# Side-chain choices for a minibinder against a Cytobacillus PadR protein

The site on this target, a PadR N-terminal domain-containing transcription regulator from Cytobacillus, posed a problem of mixed chemistry. Lysines and acidic residues lay close together beside aromatic and aliphatic side chains, so a binder had to accommodate both signs of charge as well as nonpolar surface. All structures and outcomes described here were computed, and none was measured.

Target sequence: MIRIYILGMLAHSVDYPYNIRKKLMNAQPFIKISEGKFYYDFEALHKKNWIEPVQKLQEGSRPEKTLYRITNEGRGHLVEELYLCFQKYTEVADLYIAIHFLNYINKEEAASILKQTIQKEKEKWDTLKTKKEEKEKYNTVSDSSQLIASHAFDKAEFNIKWLERVLEFIK

Starting binder, 63 residues: MTAREKYEAELRRLKAIYEAELERLANDPNADDDDRYQALKIYKKALAEAFLDAILDPDFEKQ

Computed backbone of the complex, before any changes:
Amino acid sequence: MIRIYILGMLAHSVDYPYNIRKKLMNAQPFIKISEGKFYYDFEALHKKNWIEPVQKLQEGSRPEKTLYRITNEGRGHLVEELYLCFQKYTEVADLYIAIHFLNYINKEEAASILKQTIQKEKEKWDTLKTKKEEKEKYNTVSDSSQLIASHAFDKAEFNIKWLERVLEFIK
Amino acid sequence: MTAREKYEAELRRLKAIYEAELERLANDPNADDDDRYQALKIYKKALAEAFLDAILDPDFEKQ
């Protein structure tokens, strides 16, 4: 996520590492992002030649600042990772970064991938729902297991609803 | 096979898939910690779904 965010921000415009870190922290206030992890990932992108320095700035007595831009190789990696967000679904929040950077990918391709993900999720939960209905018919599930299952089914329904809303947004 | 044995077999299957993915990522020079974290999230999601499937089996809680 950190690396995808850095690439997406630098695909939009050149920037300093510090400014990108600030924007990332503001965009995700509930996720703790260590300063060390951020700069490690930033340097790793540079070592992979996915980003490159453009200009060094020195303003008064402050430390030198380096503007970075995304490379063509970095753009290719960004696009690949954004499509994978729709394919490797675990929860709706994992799609936020792909939604944020949607303009860097083909919307029809993203929608096609997301349709397949939604279909897989629907089939999985329909199978589990049939199994749950059979157990309710025989009243063979403990009260605690019933509570756990109820929460899991409500969560799945909510998530599928929101996946469909994301799909409608992309179309 | 008992309900518990089916659950334990599924856990072994999911672990093997996860371990194979980690090995694939270890051999990918472009893979990073974010790729490994995503693999873990997929594995944890599958584990939670397997547990749900198990507790919905009427024979599971009788053992």

The binder's second helix supplied most of the modelled interface. Each candidate was made from the working design, the best one up to that point, and compared with it.

## K41I

Binder K41, in the second helix, rested against target T90 and formed salt bridges with target E91 and D94. The K41I variant was predicted to be a weaker binder than the working design and was set aside. It could not be placed reliably on the target. Isoleucine has no charge, so it probably left the acidic pair without a partner.

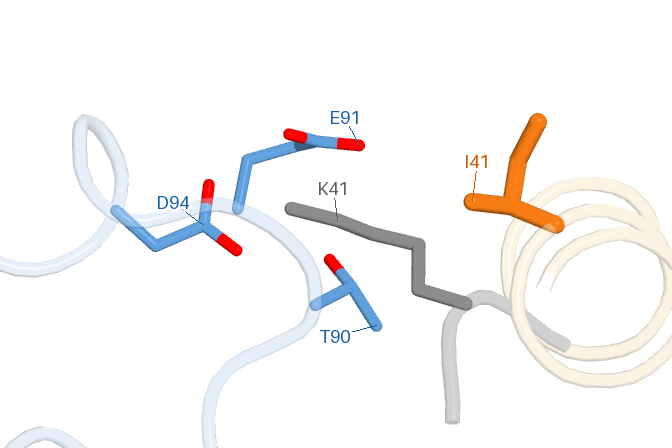
K41I beside target T90, E91 and D94, with the old side chain in gray, the new one in orange and target residues in blue. Only one of the repeated predictions is pictured each time, with dashes for its possible hydrogen bonds; the text follows the consensus of the predictions, so the two can differ.

## Q38H+F51Y

In the second helix, binder Q38 hydrogen-bonded to the backbone of target K88, while F51 had no lasting target contact. This candidate's affinity was estimated to be higher than that of the working design, and both mutations were carried forward.

H38 kept the hydrogen bond and also lay against target K88 and T90, while Y51 grazed target I148. A histidine ring can add packing surface while remaining polar, which may have helped, but neither mutation was tested alone.

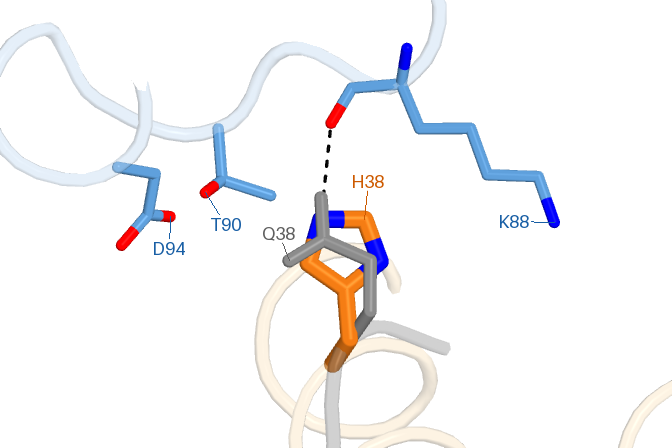
Q38H with target K88, T90 and D94.

## H38F+K41H

Binder H38 contacted target K88 and T90, and K41, a helical turn away, paired with target E91 and D94. All told, the H38F+K41H variant was predicted to bind far more weakly and was dropped.

No dependable binding geometry emerged. Phenylalanine cannot make histidine's hydrogen bond, and histidine is shorter than lysine and mostly uncharged at neutral pH, so either mutation could have undermined this polar patch.

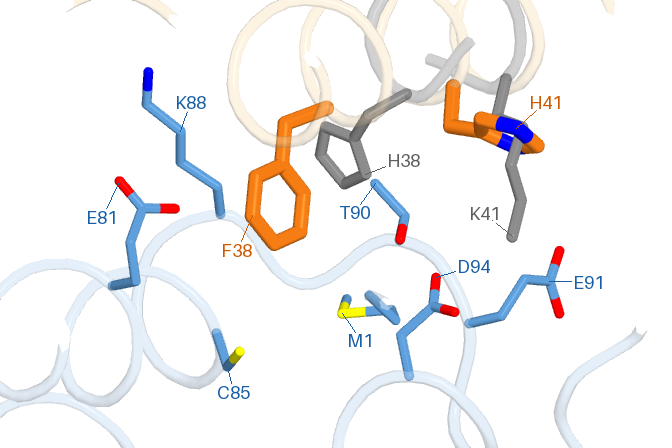
H38F+K41H with target M1, E81, C85, K88, T90, E91 and D94.

## D35H

Binder D35, early in the second helix, held its negative charge close to target E81. Versus the working design, the D35H variant was computed to be the stronger binder, and it became the new working design.

H35 hydrogen-bonded to target E81 and packed against it, although binder L56 lost its packing with target K135. Exchanging repulsion for a favorable contact was the likely source of the gain.

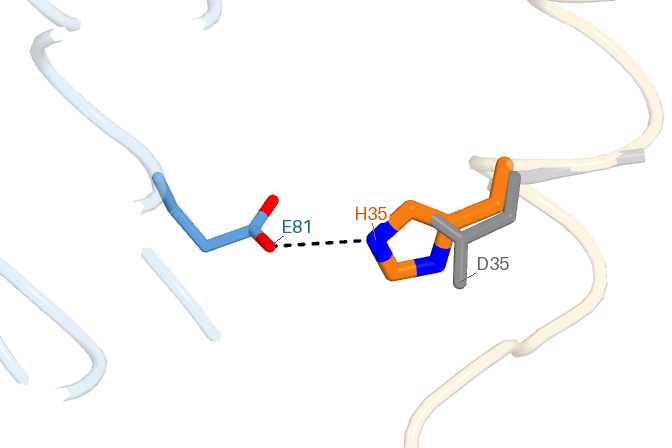
D35H with target E81.

## E61D

Binder E61, in the third helix, hydrogen-bonded to target S142 and S145. In predicted binding, the E61D variant was about the same as the working design, so E61 stayed. The shorter aspartate made no persistent contact, suggesting that these hydrogen bonds added little in this design.

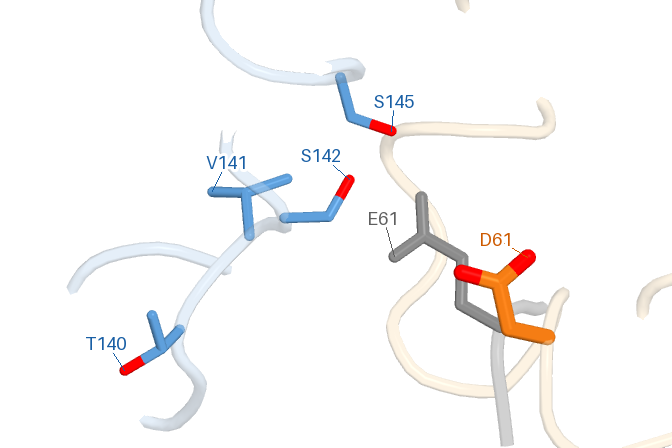
E61D with target T140, V141, S142 and S145.

## H35S+Y51F

Binder H35 engaged target E81, and Y51 by now rested against target I148. The affinity of H35S+Y51F was estimated to be lower than that of the working design, and neither mutation was kept.

S35 made no steady contact, whereas F51 still met target I148 and binder L56 gained contact with target L128. Serine's short reach toward target E81 was a plausible cause, though removing the tyrosine hydroxyl may also have mattered.

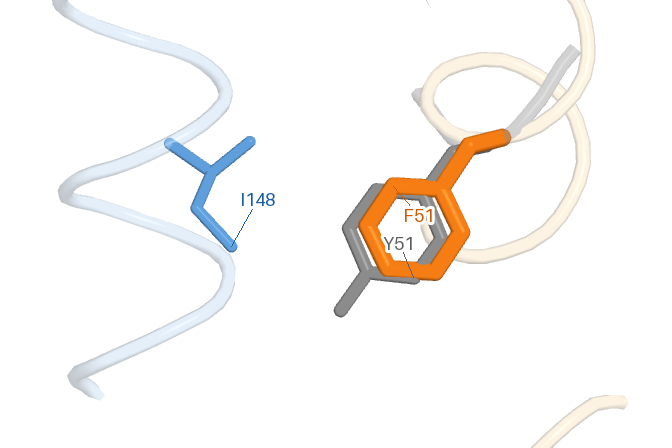
Y51F with target I148.

## H38Q+D53L

Binder H38 lay against target K88 and T90. Binder D53, late in the second helix, touched target L128 and K131, making a salt bridge and a backbone hydrogen bond with the latter. Overall, this candidate was predicted to bind more weakly and was discarded.

Q38 retained only the hydrogen bond to target K88. L53 kept the packing but lost the salt bridge, and its backbone bond moved to target K135 as other contacts shifted. Losing either the ring or the charge could have accounted for the decline.

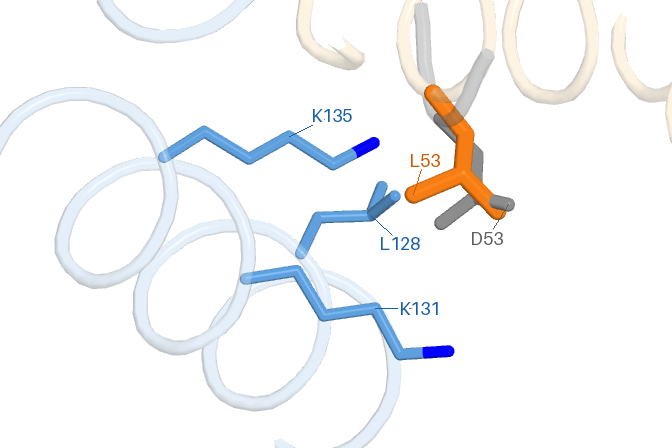
D53L with target L128, K131 and K135.

## E49Q

Binder E49, in the second helix, packed and formed a salt bridge with target K124, but also sat near the like charge of target E121. Against the working design, E49Q was expected to be a far weaker binder, so E49 remained.

Q49 still touched target K124 without the salt bridge, and binder K45 lost its packing against target Y89 and T90. Since glutamine nearly matches glutamate in shape, the charge apparently gave more than the repulsion cost, perhaps partly by positioning K45.

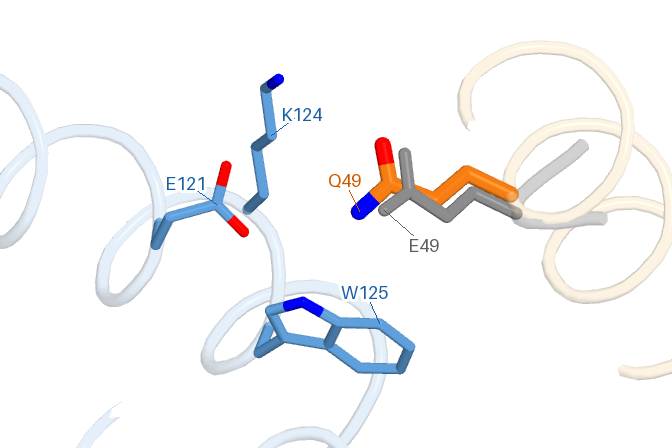
E49Q with target E121, K124 and W125.

## P29Y

Binder P29, in the loop before the second helix, made a backbone hydrogen bond to target K48. The P29Y variant was modelled as binding much like the working design and was not adopted. Y29 preserved that bond and added packing against the lysine, while binder I55 lost its backbone bond to target K135. The extra surface seemed to bring no net benefit.

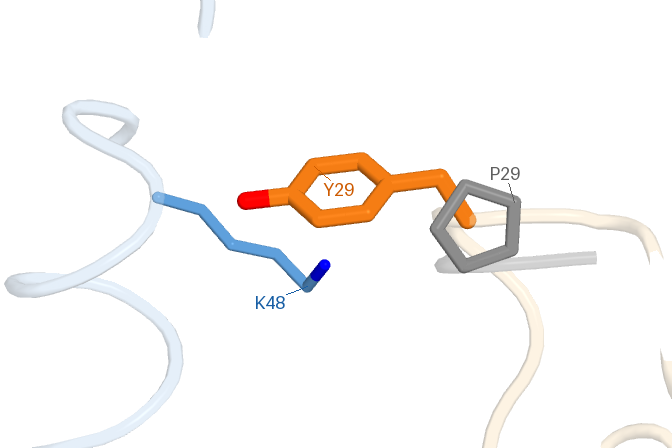
P29Y with target K48.

## P58D

Binder P58, in the third helix, only brushed target K135 and T140. The P58D variant's estimated affinity was close to that of the working design, and proline was retained.

D58 formed a salt bridge with target K135 and a hydrogen bond with target T140, and binder D57 paired with target K131. Such polar contacts may do little more than repay the cost of displacing water.

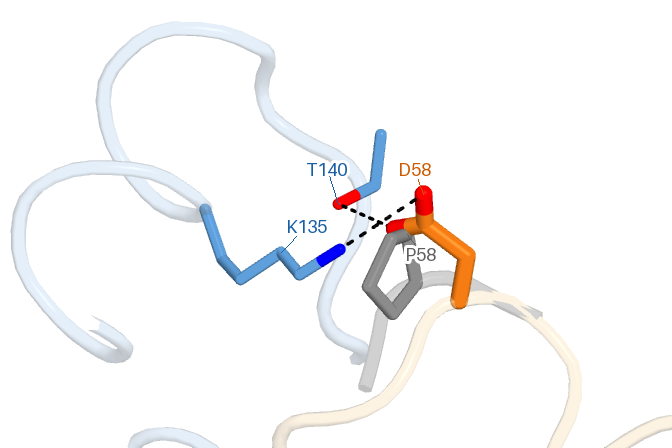
P58D with target K135 and T140.

## D32Y

Binder loop residue D32 lay against target R3 and formed a salt bridge with it. On balance, D32Y was predicted to bind about as well, leaving the working design unchanged. Y32 kept the packing without the charge pairing. A new salt bridge between binder D33 and target K37 may have compensated.

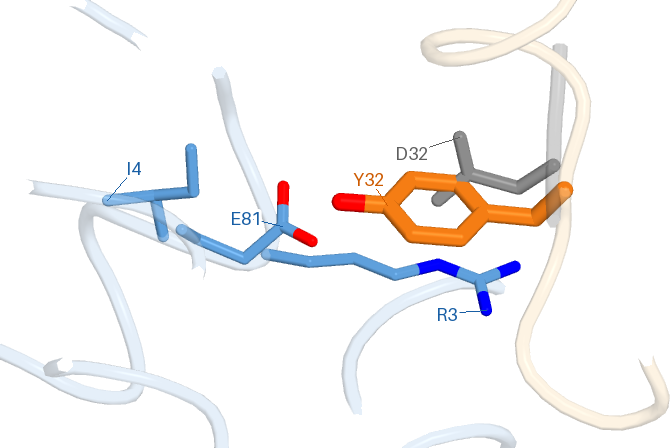
D32Y with target R3, I4 and E81.

## P58Y

This mutation put an aromatic ring in place of binder P58, which skimmed target K135 and T140. Versus the working design, P58Y was computed to be a roughly equal binder and was not kept.

Y58 found no stable contact. Binder D57 gained salt bridges to target K131 and K135, while L56 left target F153. Together with P58D, this suggested a tolerant position.

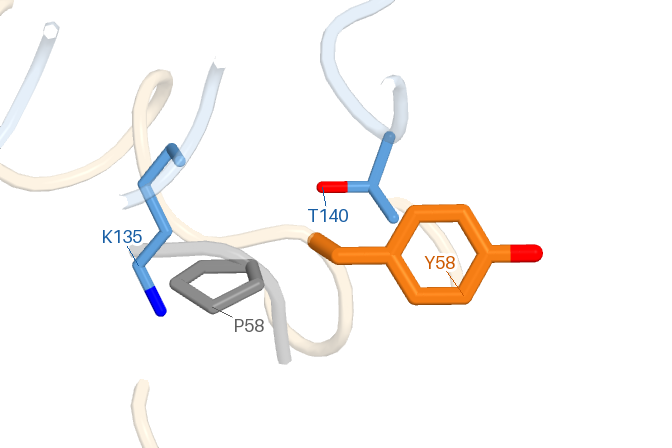
P58Y with target K135 and T140.

## K45N+D53Y

Binder K45, midway along the second helix, packed against target Y89 and T90 and paired with target E121, near the like charge of target K124. Binder D53 paired with target K131. The K45N+D53Y variant was predicted to be a weaker binder than the working design and was set aside.

N45 made only a hydrogen bond to the backbone of target T90, and Y53 rested against target L128 and K131. Each position had lost its salt bridge, a plausible cause that could not be assigned to either alone.

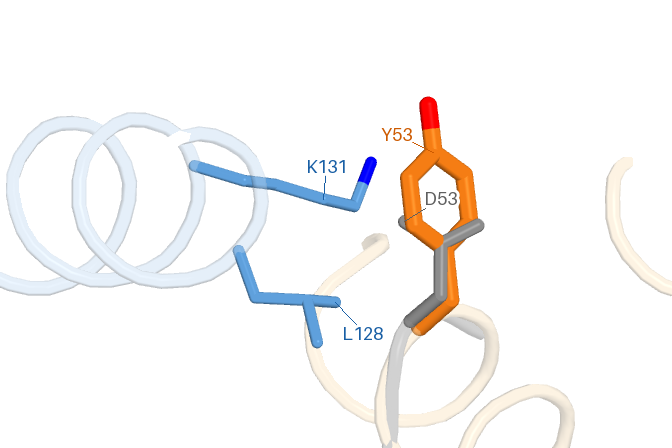
D53Y with target L128 and K131.

## P29R+L56E

Binder P29 bonded through its backbone to target K48, while L56, at the end of the second helix, nestled among target K131, K132 and F153. This candidate's affinity was estimated to be far lower than that of the working design, and it was dropped.

Its position on the target was too uncertain to read contacts from. Glutamate may have been costly to bury beside target F153, or arginine may have been repelled by target K48.

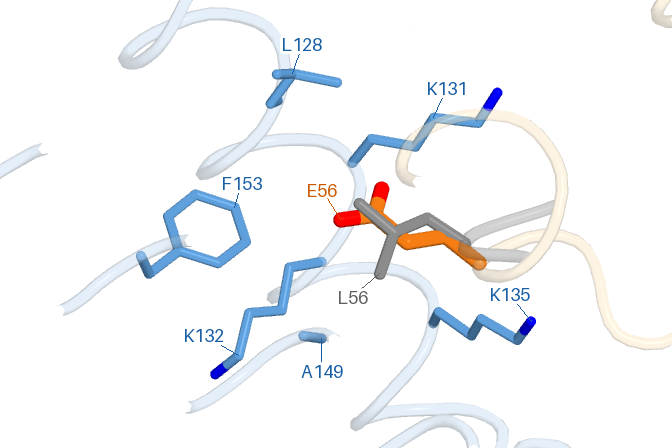
L56E, with the variant laid onto the earlier design's pose, beside target L128, K131, K132, K135, A149 and F153.

## L52V

Binder L52, in the second helix, contacted the nonpolar target residues W125, A149 and A152. All told, the L52V variant was predicted to bind more strongly, and it became the working design.

V52 touched only target A152, and binder D53 and I55 lost backbone hydrogen bonds to the target. However, binder E49 now reached target W125, and L56 reached target L128 and Y138. The smaller side chain may have let its neighbors settle more closely.

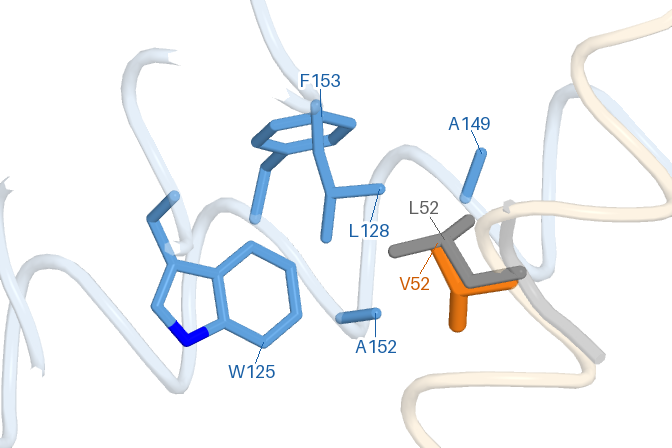
L52V with target W125, L128, A149, A152 and F153.

## E61Y

Binder E61 now hydrogen-bonded to target S142 and S145, including the backbone of S142. Relative to the working design, E61Y was expected to be the weaker binder and was not adopted.

Y61 scarcely reached target S145, and binder L56 lost contact with target L128. Because E61D had shed hydrogen bonds without a clear penalty, tyrosine's bulk or the altered fit after L52V seemed a likelier explanation than lost bonds alone.

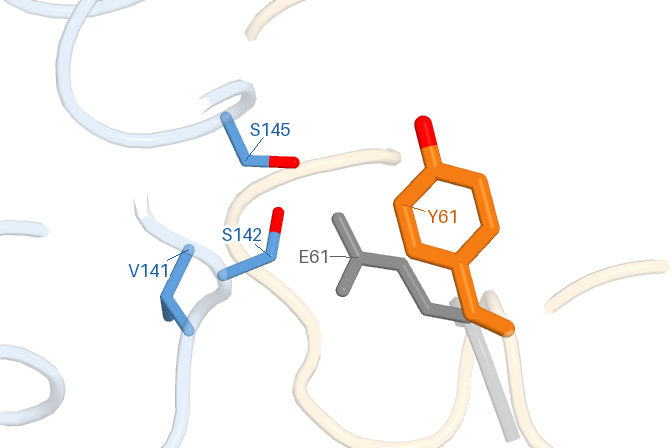
E61Y with target V141, S142 and S145.

## D35H+Q38H+F51Y+L52V and the target's preferences

The best design overall carried D35H+Q38H+F51Y+L52V. It was predicted to bind far better than the start, with a confidently modelled interface.

Final sequence: MTAREKYEAELRRLKAIYEAELERLANDPNADDDHRYHALKIYKKALAEAYVDAILDPDFEKQ

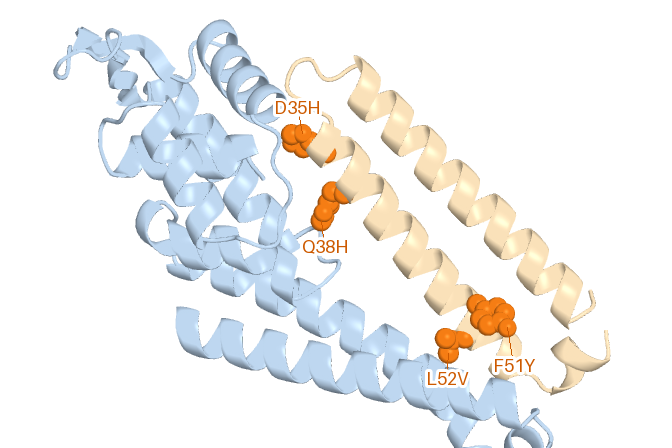
The whole final complex, with the target in pale blue, the binder in pale orange and side chains that differ from the start as orange spheres.

The predictions favored a second helix that matched the target's charges locally. The clearest cases were binder K41 against target E91 and D94, and binder E49 against target K124. Histidine was preferred to aspartate at binder position 35, facing target E81. Support for binder H38, K45, Y51, D53 and L56 was less direct, since it came only from paired mutations.

Along the nonpolar stretch, the predictions favored compact valine over leucine at binder position 52, with Y51, I55 and L56 supplying the surrounding packing. Binder positions 29, 32 and 58 tolerated the single mutations tried but gained nothing from them. The changes to avoid, on this computed evidence, were removing the charge at binder position 41 or 49, placing an acid at 35, putting tyrosine at 61 and, more tentatively, introducing a charge at 56.